User: The target is a transposase from Bacilli, possibly just one domain of it. The site is a stretch of strands and adjoining loops, and the binder is an antibody Fv.

Target sequence: MLNRNFEAKKPNQKWFTDISYLNYGKGQKAYISAIIDRYDLSIVAYKVSKRNDLKLVMDTLRLALQNNDVSNTVIHSDRGFQYTSKHYKKYLDTNNVKISMS

Starting binder: VH: QVQLVQSGAEVRKPGASVKVSCKASGDKRRLYVDSWVRQAPGQGLEWMGSIFPVEGIPAYAQKFQGRVTITADESTSTAYMELSSLRSEDTAIYYCARSAVFIPGFRSWGKGTLVTVSS VL: DIQMTQSPSTLSASIGDRVTITCRASEGIGDLLAWYQQKPGKAPKLLIYKATSLQSGAPSRFSGSGSGTDFTLTISSLQPDDFATYYCQQDDRGLSTFGGGTKLEIK

The predicted pose of the binder on its target:
């Protein structure tokens, strides 16, 4: 969908989503899912969990969509197993949010 | 652009503690990790520890475990590093640095705080 | 504990030379490696992140290569502004180790 147009001209046009981890304490890991607006690189939503799973991604997505107008939004991710899941696709399709993957 | 402003130079006697502050400005809505790095005169860079302010829980280099405490106050955008039981070899410039959670690398650095430990 | 070994510790070179600095990790670190430049009395500046990505504003004559345990910083044609100390860094998101540094001096 976002083939040659990588810039957003206003908020909520193009979102990136990704998961990262952080080491803390003594051998502990926290996983962070975030949705970032390409327009100003602001964080639309994020969630932190001890588990790197689909729930983490879906909770982040639900928070983002409930707080923003997504009528013209495309969300971009890599092809991680969370982003290729049926739940992820169905939820975004139901809310008319377009999906882009690299 | 993010600016990191550190507290001023300190002189301490052996056995004392020192607390250095690092205030961020120009940083609104990004997930960040704040790190502390020291450099003794004529020596290399030495990572001491970091904090993820959202969780409020730091990680420490093993060398400093038990002597260093790193904290953050999100309401003032300020991180702190406290080093206890000071020795003369703790004389160094202490830097704070900031990295983004999703894009690695310490892109923002304070100018450093000179801590001198002498009798 | 991961260790980062830089070589050489000191390097003398002339303007226009191609310069190579190496860094070895004690265990595999993927691409979690950064390179920094530091001039006397100044904080370090990020040059390279994720082993090969050039930081915005860094001169294009700098490049990074490698993955796993063996990494290289290359300056394709040395300029006067490049005489400085260079550090590699393993950055495992909340845990980090710097190499010992390489001082690049004018010949």
């Amino acid at each position: 969908m976002l083939n040659r147009n990588f810039e957003a001209k206003k908020p909520n046009q193009k979102w990136f989503t990704d998961i990262s981890y952080l080491n803390y304490g003594k051998g502990q890991k926290a996983y962070i899912s975030a949705i970032i607006d390409r327009y100003d690189l602001s964080i639309v939503a994020y969630k932190v969990s001890k588990r790197n799973d689909l729930k983490l991604v879906m909770d982040t997505l639900r928070l983002a969509l409930q707080n923003n107008d997504v009528s013209n939004t495309v969300i971009h991710s890599d092809r991680g197993f969370q982003y290729t899941s049926k739940h992820y696709k169905k939820y975004l399709d139901t809310n008319n949010v377009k999906i882009s993957m690299s | 652009q993010v600016q990191l402003v550190q507290s001023g130079a300190e002189v301490r006697k052996p056995g004392a503690s020192v607390k250095v502050s690092c205030k961020a400005s120009g940083d609104k809505r990004r997930l960040y990790v704040d790190s502390w790095v020291r450099q003794a005169p004529g020596q290399g860079l030495e990572w001491m520890g970091s904090i993820f302010p959202v969780e409020g829980i730091p990680a420490y280099a093993q060398k400093f475990q038990g002597r260093v405490t790193i904290t953050a106050d999100e309401s003032t955008s300020t991180a702190y590093m406290e080093l206890s039981s000071l020795r003369s070899e703790d004389t160094a410039i202490y830097y704070c640095a900031r990295s983004a959670v999703f894009i690695p690398g310490f892109r923002s650095w304070g100018k450093g705080t000179l801590v001198t430990v002498s009798s | 504990d991961i260790q980062m070994t830089q070589s050489p510790s000191t390097l003398s070179a002339s303007i226009g030379d191609r310069v190579t600095i190496t860094c070895r990790a004690s265990e595999g670190i993927g691409d979690l490696l950064a390179w920094y430049q530091q001039k006397p009395g100044k904080a370090p500046k990020l040059l390279i992140y994720k082993a090969t990505s050039l930081q915005s504003g860094a001169p294009s004559r700098f490049s990074g290569s490698g993955s796993g345990t063996d990494f290289t910083l290359t300056i394709s044609s040395l300029q006067p502004d490049d005489f400085a100390t260079y550090y590699c860094q393993q950055d495992d998101r909340g845990l980090s180790t710097f190499g010992g540094g390489t001082k690049l001096e004018i010949k």

How do the two meet?

Expert: Every structure and binding outcome here comes from computation, with no measurement behind it. Binder residues carry H: or L: for the heavy or light chain, and unprefixed residues are the target's. Numbering runs sequentially along each chain.

In the starting model, H:Phe102 of CDR-H3 lies across Asp18, Ile19, Ser20, Ile32 and Ala34. H:Phe52 rests against Leu22 and Ile32, and H:Leu31 against Ile43 and Tyr46. CDR-L3 runs beside the strand from Ser20 to Asn23.

User: What happens with H:L31F, H:A59Y and L:D92N together?

Expert: This variant comes out far behind the starting design in the prediction. Beforehand, H:Leu31 sits against Ile43 and Tyr46, H:Ala59 touches Tyr24, and L:Asp92 hydrogen-bonds to Tyr21 and Asn23. The variant cannot be placed reliably on the target, so its contacts are unknown. The added rings may crowd the interface, but no single mutation can be blamed. The starting design remains the running best.

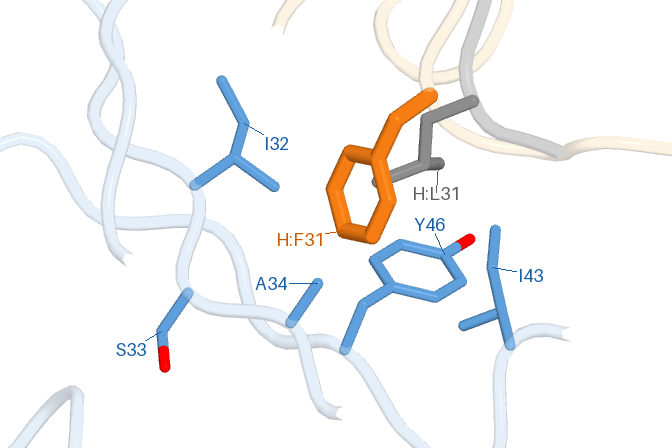
H:L31F is laid onto the earlier pose near target Ile32, Ile43 and Tyr46, with the old side chain gray, the new one orange and target residues blue. Each close-up shows one of several predicted models, with close polar atoms joined by dashes; some don't hold up in repeat predictions, and the text doesn't count them.

User: What about H:V54A, in CDR-H2?

Expert: Predicted affinity rises, and this becomes the running best. Valine rests on Tyr46, whereas the smaller alanine only grazes it. Neighbouring H:Glu55 gains a hydrogen bond to Tyr46, and H:Arg29 settles against Asp40 in a salt bridge, although H:Val101 loses touch with Leu22. Trimming the branched side chain may let the heavy-chain loops seat differently and reach those polar partners.

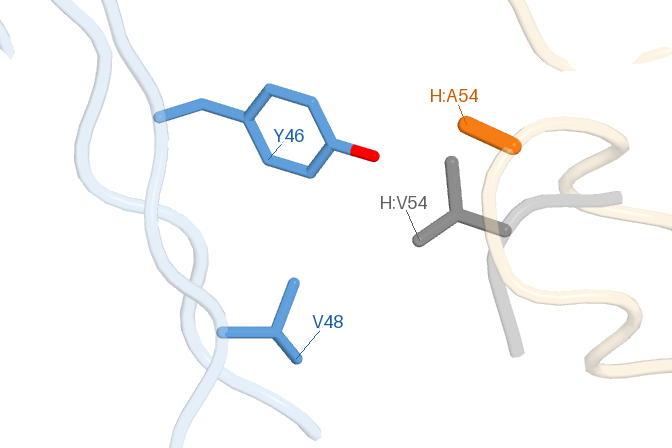
H:V54A is shown with target Tyr46 and Val48.

User: How does H:R29H fare?

Expert: It comes out about level in the prediction, so the running best stays. In CDR-H1, the arginine pairs with Asp40, touches Ser42 and hydrogen-bonds to the backbones of Asp40 and Ile43. Histidine gives these up and leans on Leu41. Either that contact compensates, or the salt bridge is worth little, as is common for charges exposed to water.

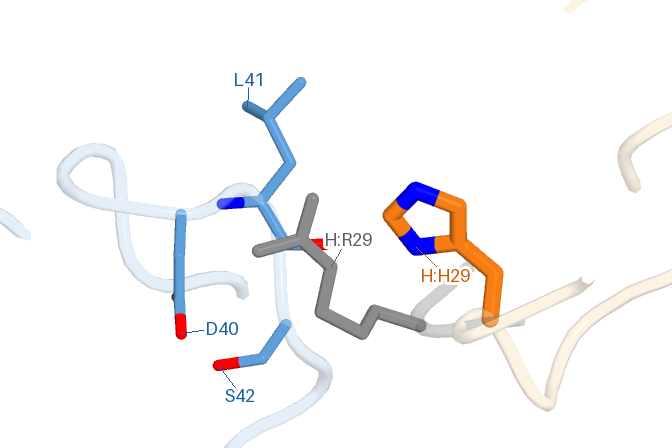
H:R29H is shown with target Asp40, Leu41 and Ser42.

User: And L:G94Y, in CDR-L3?

Expert: That variant is a poorer predicted binder and is dropped. Glycine only brushes Asn23, while tyrosine lies against Leu22, Asn23 and Tyr24. However, L:Asp92 loses its packing on Tyr21 and a backbone hydrogen bond with Asn23, and H:Glu55 loses its bond to Tyr46. The bulky ring seems to make its contacts at the expense of others.

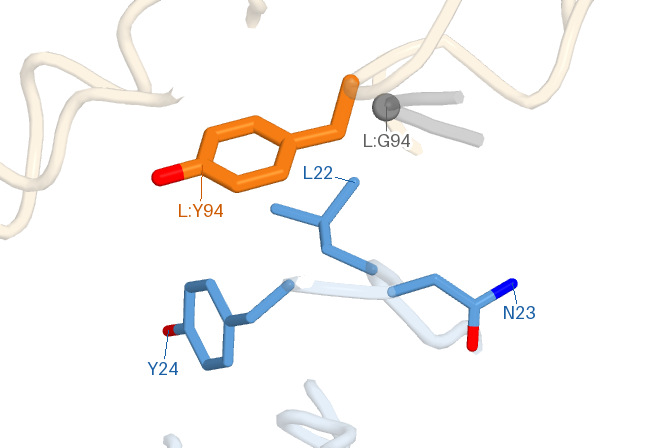
L:G94Y is shown with target Leu22, Asn23 and Tyr24.

User: What does H:R29Y do?

Expert: It is predicted to be harmless, with no real gain, and is not kept. Tyrosine trades the arginine's contacts with Asp40, Ser42 and Ile43 for nonpolar contact with Ile36, and H:Val101 returns to Leu22. Since arginine, histidine and tyrosine fare alike, this position does not appear to need a positive charge.

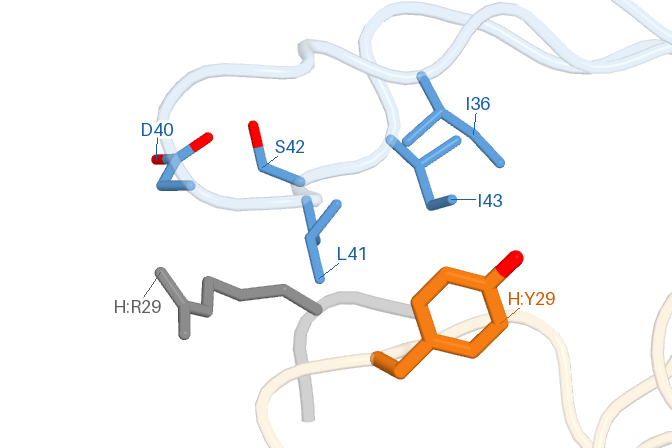
H:R29Y is shown with target Ile36 and Asp40 through Ile43.

User: How about combining H:F52D, H:F102W and L:D92I?

Expert: Predicted affinity falls sharply, and the running best is unchanged. Originally, H:Phe52 covers Leu22 and Ile32, H:Phe102 spans Asp18 through Ser20 and Ala34, and L:Asp92 bonds to Tyr21 and Asn23. No dependable model of the new complex emerges. Aspartate would put a charge against a greasy surface, tryptophan needs more room, and isoleucine has no side-chain hydrogen bonds to offer. Any of these could contribute.

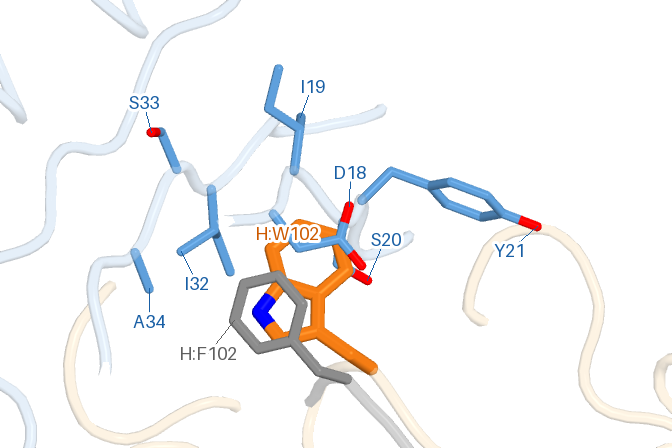
H:F102W is laid onto the earlier pose near target Asp18 through Tyr21 and Ile32 through Ala34.

User: What comes of H:F106D, L:L32K and L:G94M?

Expert: The variant comes out ahead in the prediction, and all three mutations join H:V54A in the running best. Position H:106 has no lasting target contact before or after, and L:Lys32 gives up the leucine's faint touch on Tyr21. Where glycine skimmed Asn23, L:Met94 lies against Leu22 and Tyr24.

Elsewhere, H:Arg30 gains hydrogen bonds to the backbones of Asp40 and Leu41, and H:Phe102 reaches Ile36. Packing is lost between H:Arg29 and Asp40 and between L:Asp92 and Tyr21, along with the backbone bond from H:Val101 to Ser20. Flexible methionine may suit the nonpolar patch better than rigid tyrosine, but the credit belongs to the group.

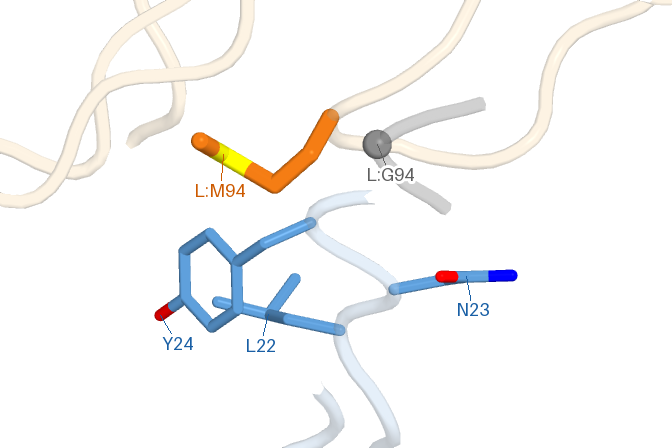
L:G94M is shown with target Leu22, Asn23 and Tyr24.

User: What happens with H:A54V, L:R93Y and L:M94L?

Expert: Predicted affinity holds about steady, and none is carried forward. Valine restores fuller contact with Tyr46. L:Tyr93 stays against Leu22 but lacks the arginine's hydrogen bond to Ser20, and L:Leu94 covers Leu22 and Tyr24 as methionine does. Leucine therefore looks like a workable substitute, though opposing effects could be cancelling. The advantage of alanine at H:54 may also depend on the surrounding sequence.

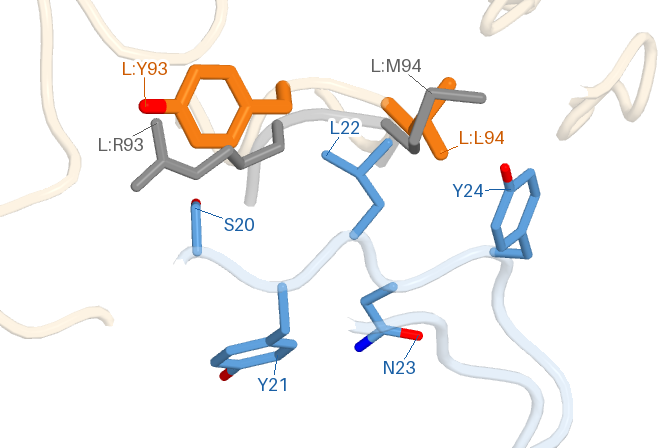
L:M94L and L:R93Y are shown with target Ser20 through Tyr24.

User: And H:F102M, H:I103V and L:D92T?

Expert: Together they are predicted to be harmful, so the running best stands. H:Met102 keeps Asp18, Ala34 and Ile36 but misses Ile19, Ser20 and Ile32, which the phenylalanine covers. The shorter H:Val103 no longer holds Leu41, and L:Thr92 loses a marginal contact with Asn23. L:Arg93 also loses its bond to Ser20, while L:Leu95 picks up Tyr24. Thinner packing by CDR-H3 is a plausible cause, although the mutations are not separated.

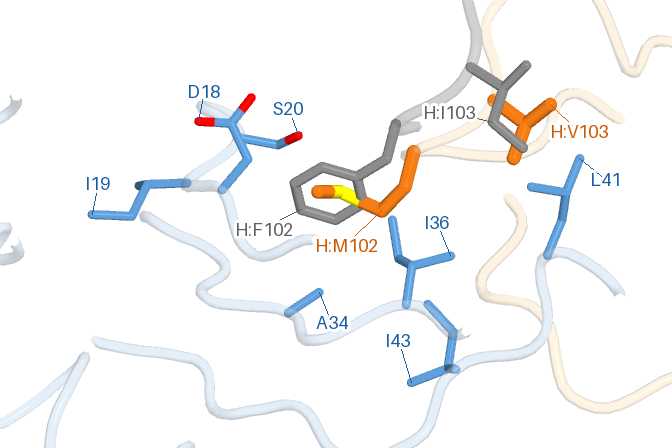
H:F102M and H:I103V are shown with target Asp18 through Ser20, Ala34, Ile36 and Leu41.

User: What does H:P53E do?

Expert: It gives a better predicted binder, which becomes the running best. Neither proline nor glutamate makes steady contact with the target from this CDR-H2 position, so the contacts do not explain the gain. Removing proline's backbone constraint might help the loop settle, but that is conjecture.

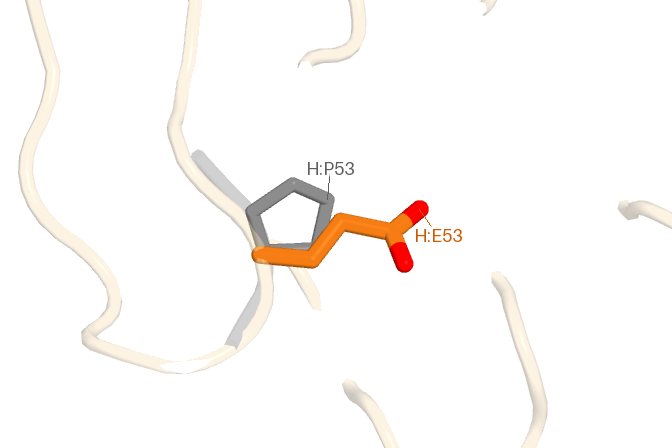
H:P53E is shown with no target residue near enough to draw.

User: How does L:R93L compare?

Expert: The prediction puts it about even with the running best, and arginine stays. Leucine keeps the contact with Leu22 but forfeits hydrogen bonds to Ser20 and the Tyr21 backbone. Those bonds may add little because they replace bonds to water. Contact with Leu22 is what arginine, tyrosine and leucine all share here. H:Arg29 also gains a bond to Ser42, which could offset a loss.

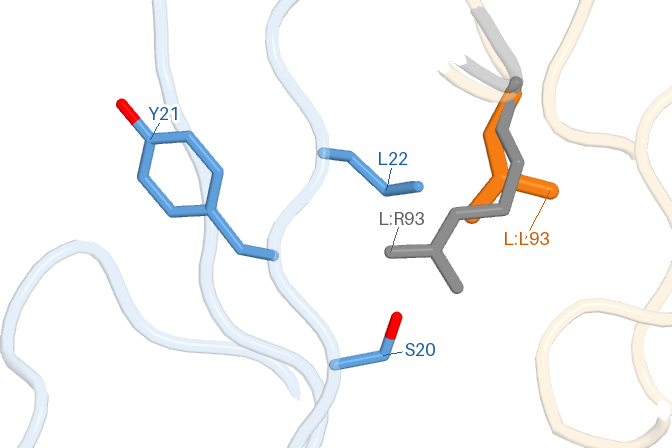
L:R93L is shown with target Ser20, Tyr21 and Leu22.

User: What about L:L95R?

Expert: Predicted affinity is essentially unchanged, so it is not adopted. Leucine rests on Asn23 and Tyr24. Arginine keeps Tyr24 and hydrogen-bonds to its backbone, while L:Lys32 gains a bond to Tyr21. The hydrocarbon stem of arginine can probably stand in for leucine, and the added polar contacts bring no evident benefit.

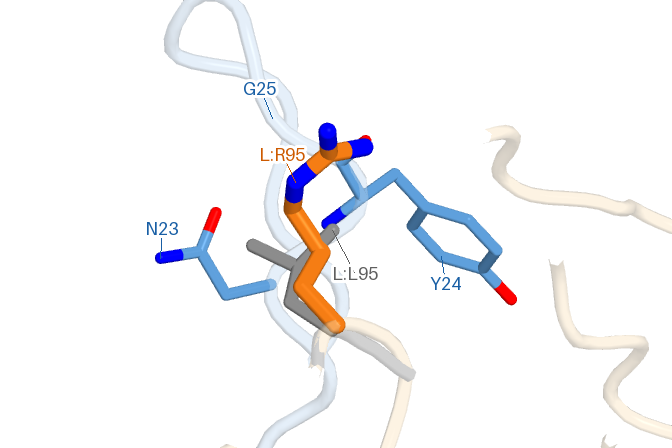
L:L95R is shown with target Asn23, Tyr24 and Gly25.

User: And H:L31Q?

Expert: This variant is a far poorer predicted binder, and leucine is retained. Both side chains lie against Ile43 and Tyr46, so the contact partners alone do not explain the drop. The likely difference is chemical: leucine matches this hydrophobic surface, whereas glutamine's amide would shed water without gaining a hydrogen bond to the target. The earlier variant containing H:L31F suggests that shape may matter too, though its other mutations leave that uncertain.

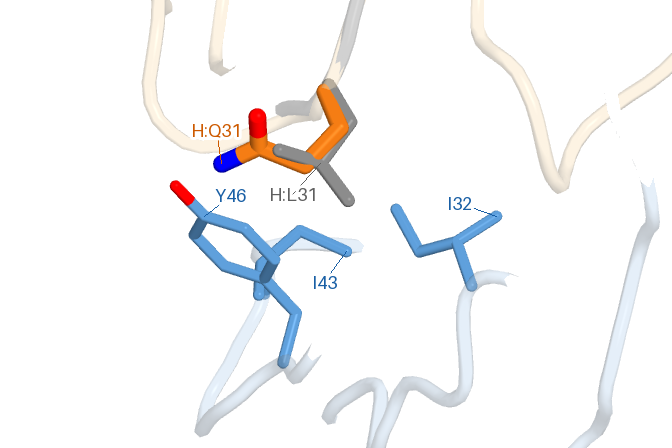
H:L31Q is shown with target Ile32, Ile43 and Tyr46.

User: What comes of L:D92L?

Expert: It is predicted to be harmless but no help, and is left out. In the running best, the aspartate only skims Asn23. With leucine, backbone hydrogen bonds link L:Leu92, L:Arg93 and L:Met94 to Asn23, while L:Met94 slips off Tyr24. These changes may balance. Aspartate seems dispensable at this stage, although that need not hold in the earlier designs where it bonds to Tyr21 and Asn23.

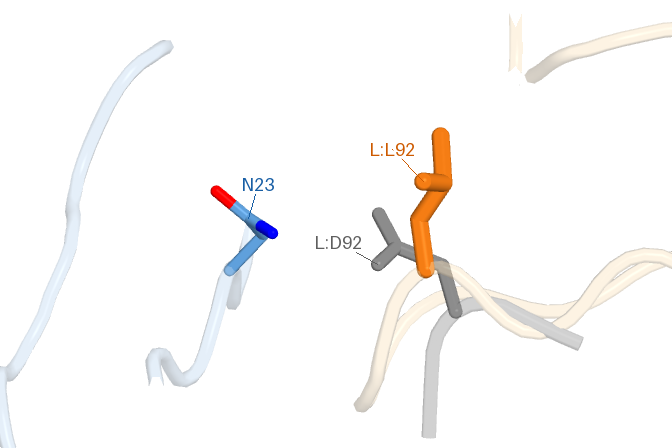
L:D92L is shown with target Asn23.

User: How does H:P58M fare?

Expert: It comes out neither ahead nor behind in the prediction, and proline stays. Both residues make only glancing contact with Tyr24, which suggests that the longer side chain finds little to grip from this part of CDR-H2. H:Val33 gains contact with Leu22 and L:Asp92 bonds to Asn23, without changing the outcome.

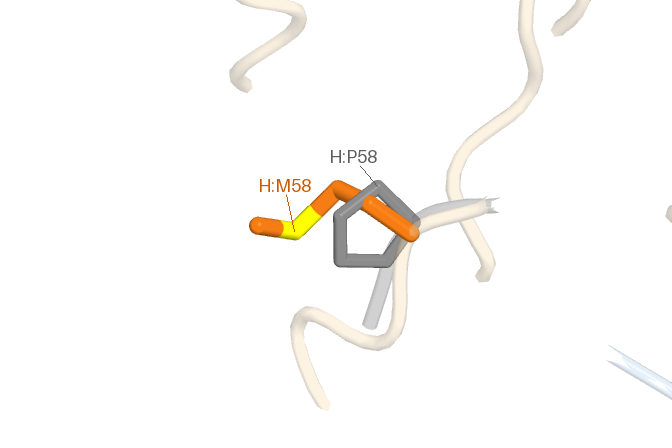
H:P58M is shown with no target residue near enough to draw.

User: Which design is best overall?

Expert: It is the one carrying H:P53E, H:V54A, H:F106D, L:L32K and L:G94M. It is a far better predicted binder than the start, and its interface is modelled with confidence.

Final binder: VH: QVQLVQSGAEVRKPGASVKVSCKASGDKRRLYVDSWVRQAPGQGLEWMGSIFEAEGIPAYAQKFQGRVTITADESTSTAYMELSSLRSEDTAIYYCARSAVFIPGDRSWGKGTLVTVSS VL: DIQMTQSPSTLSASIGDRVTITCRASEGIGDKLAWYQQKPGKAPKLLIYKATSLQSGAPSRFSGSGSGTDFTLTISSLQPDDFATYYCQQDDRMLSTFGGGTKLEIK

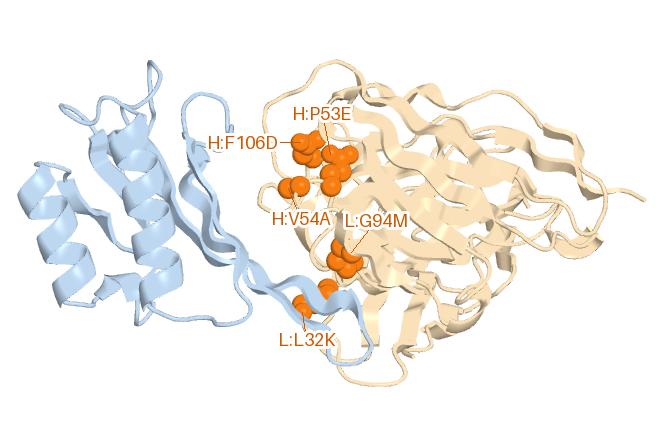
The whole final complex shows the target in pale blue and the binder in pale orange, with side chains that differ from the start as orange spheres.

User: What does this target want from a binder?

Expert: The predictions favor hydrophobic coverage of its strands. The clearest case is leucine at H:31, against Ile43 and Tyr46. They also appear to favor phenylalanine at H:52 over Leu22 and Ile32, phenylalanine at H:102 across Asp18 through Ser20, Ile32, Ala34 and Ile36, and isoleucine at H:103 against Leu41. At L:94, a nonpolar side chain such as methionine or leucine fits Leu22 and Tyr24. The support for these latter choices comes from combined mutations, so it is less certain.

In CDR-H2, a small residue at H:54 and glutamate at H:53 are each predicted to help where introduced, probably indirectly. H:29, H:58, L:92, L:93 and L:95 tolerate different chemistry, and extra hydrogen bonds there do not reliably improve the prediction.

The predictions argue against a polar side chain at H:31 and a bulky ring at L:94, and more tentatively against adding charge at H:52 or resizing H:102 and H:103.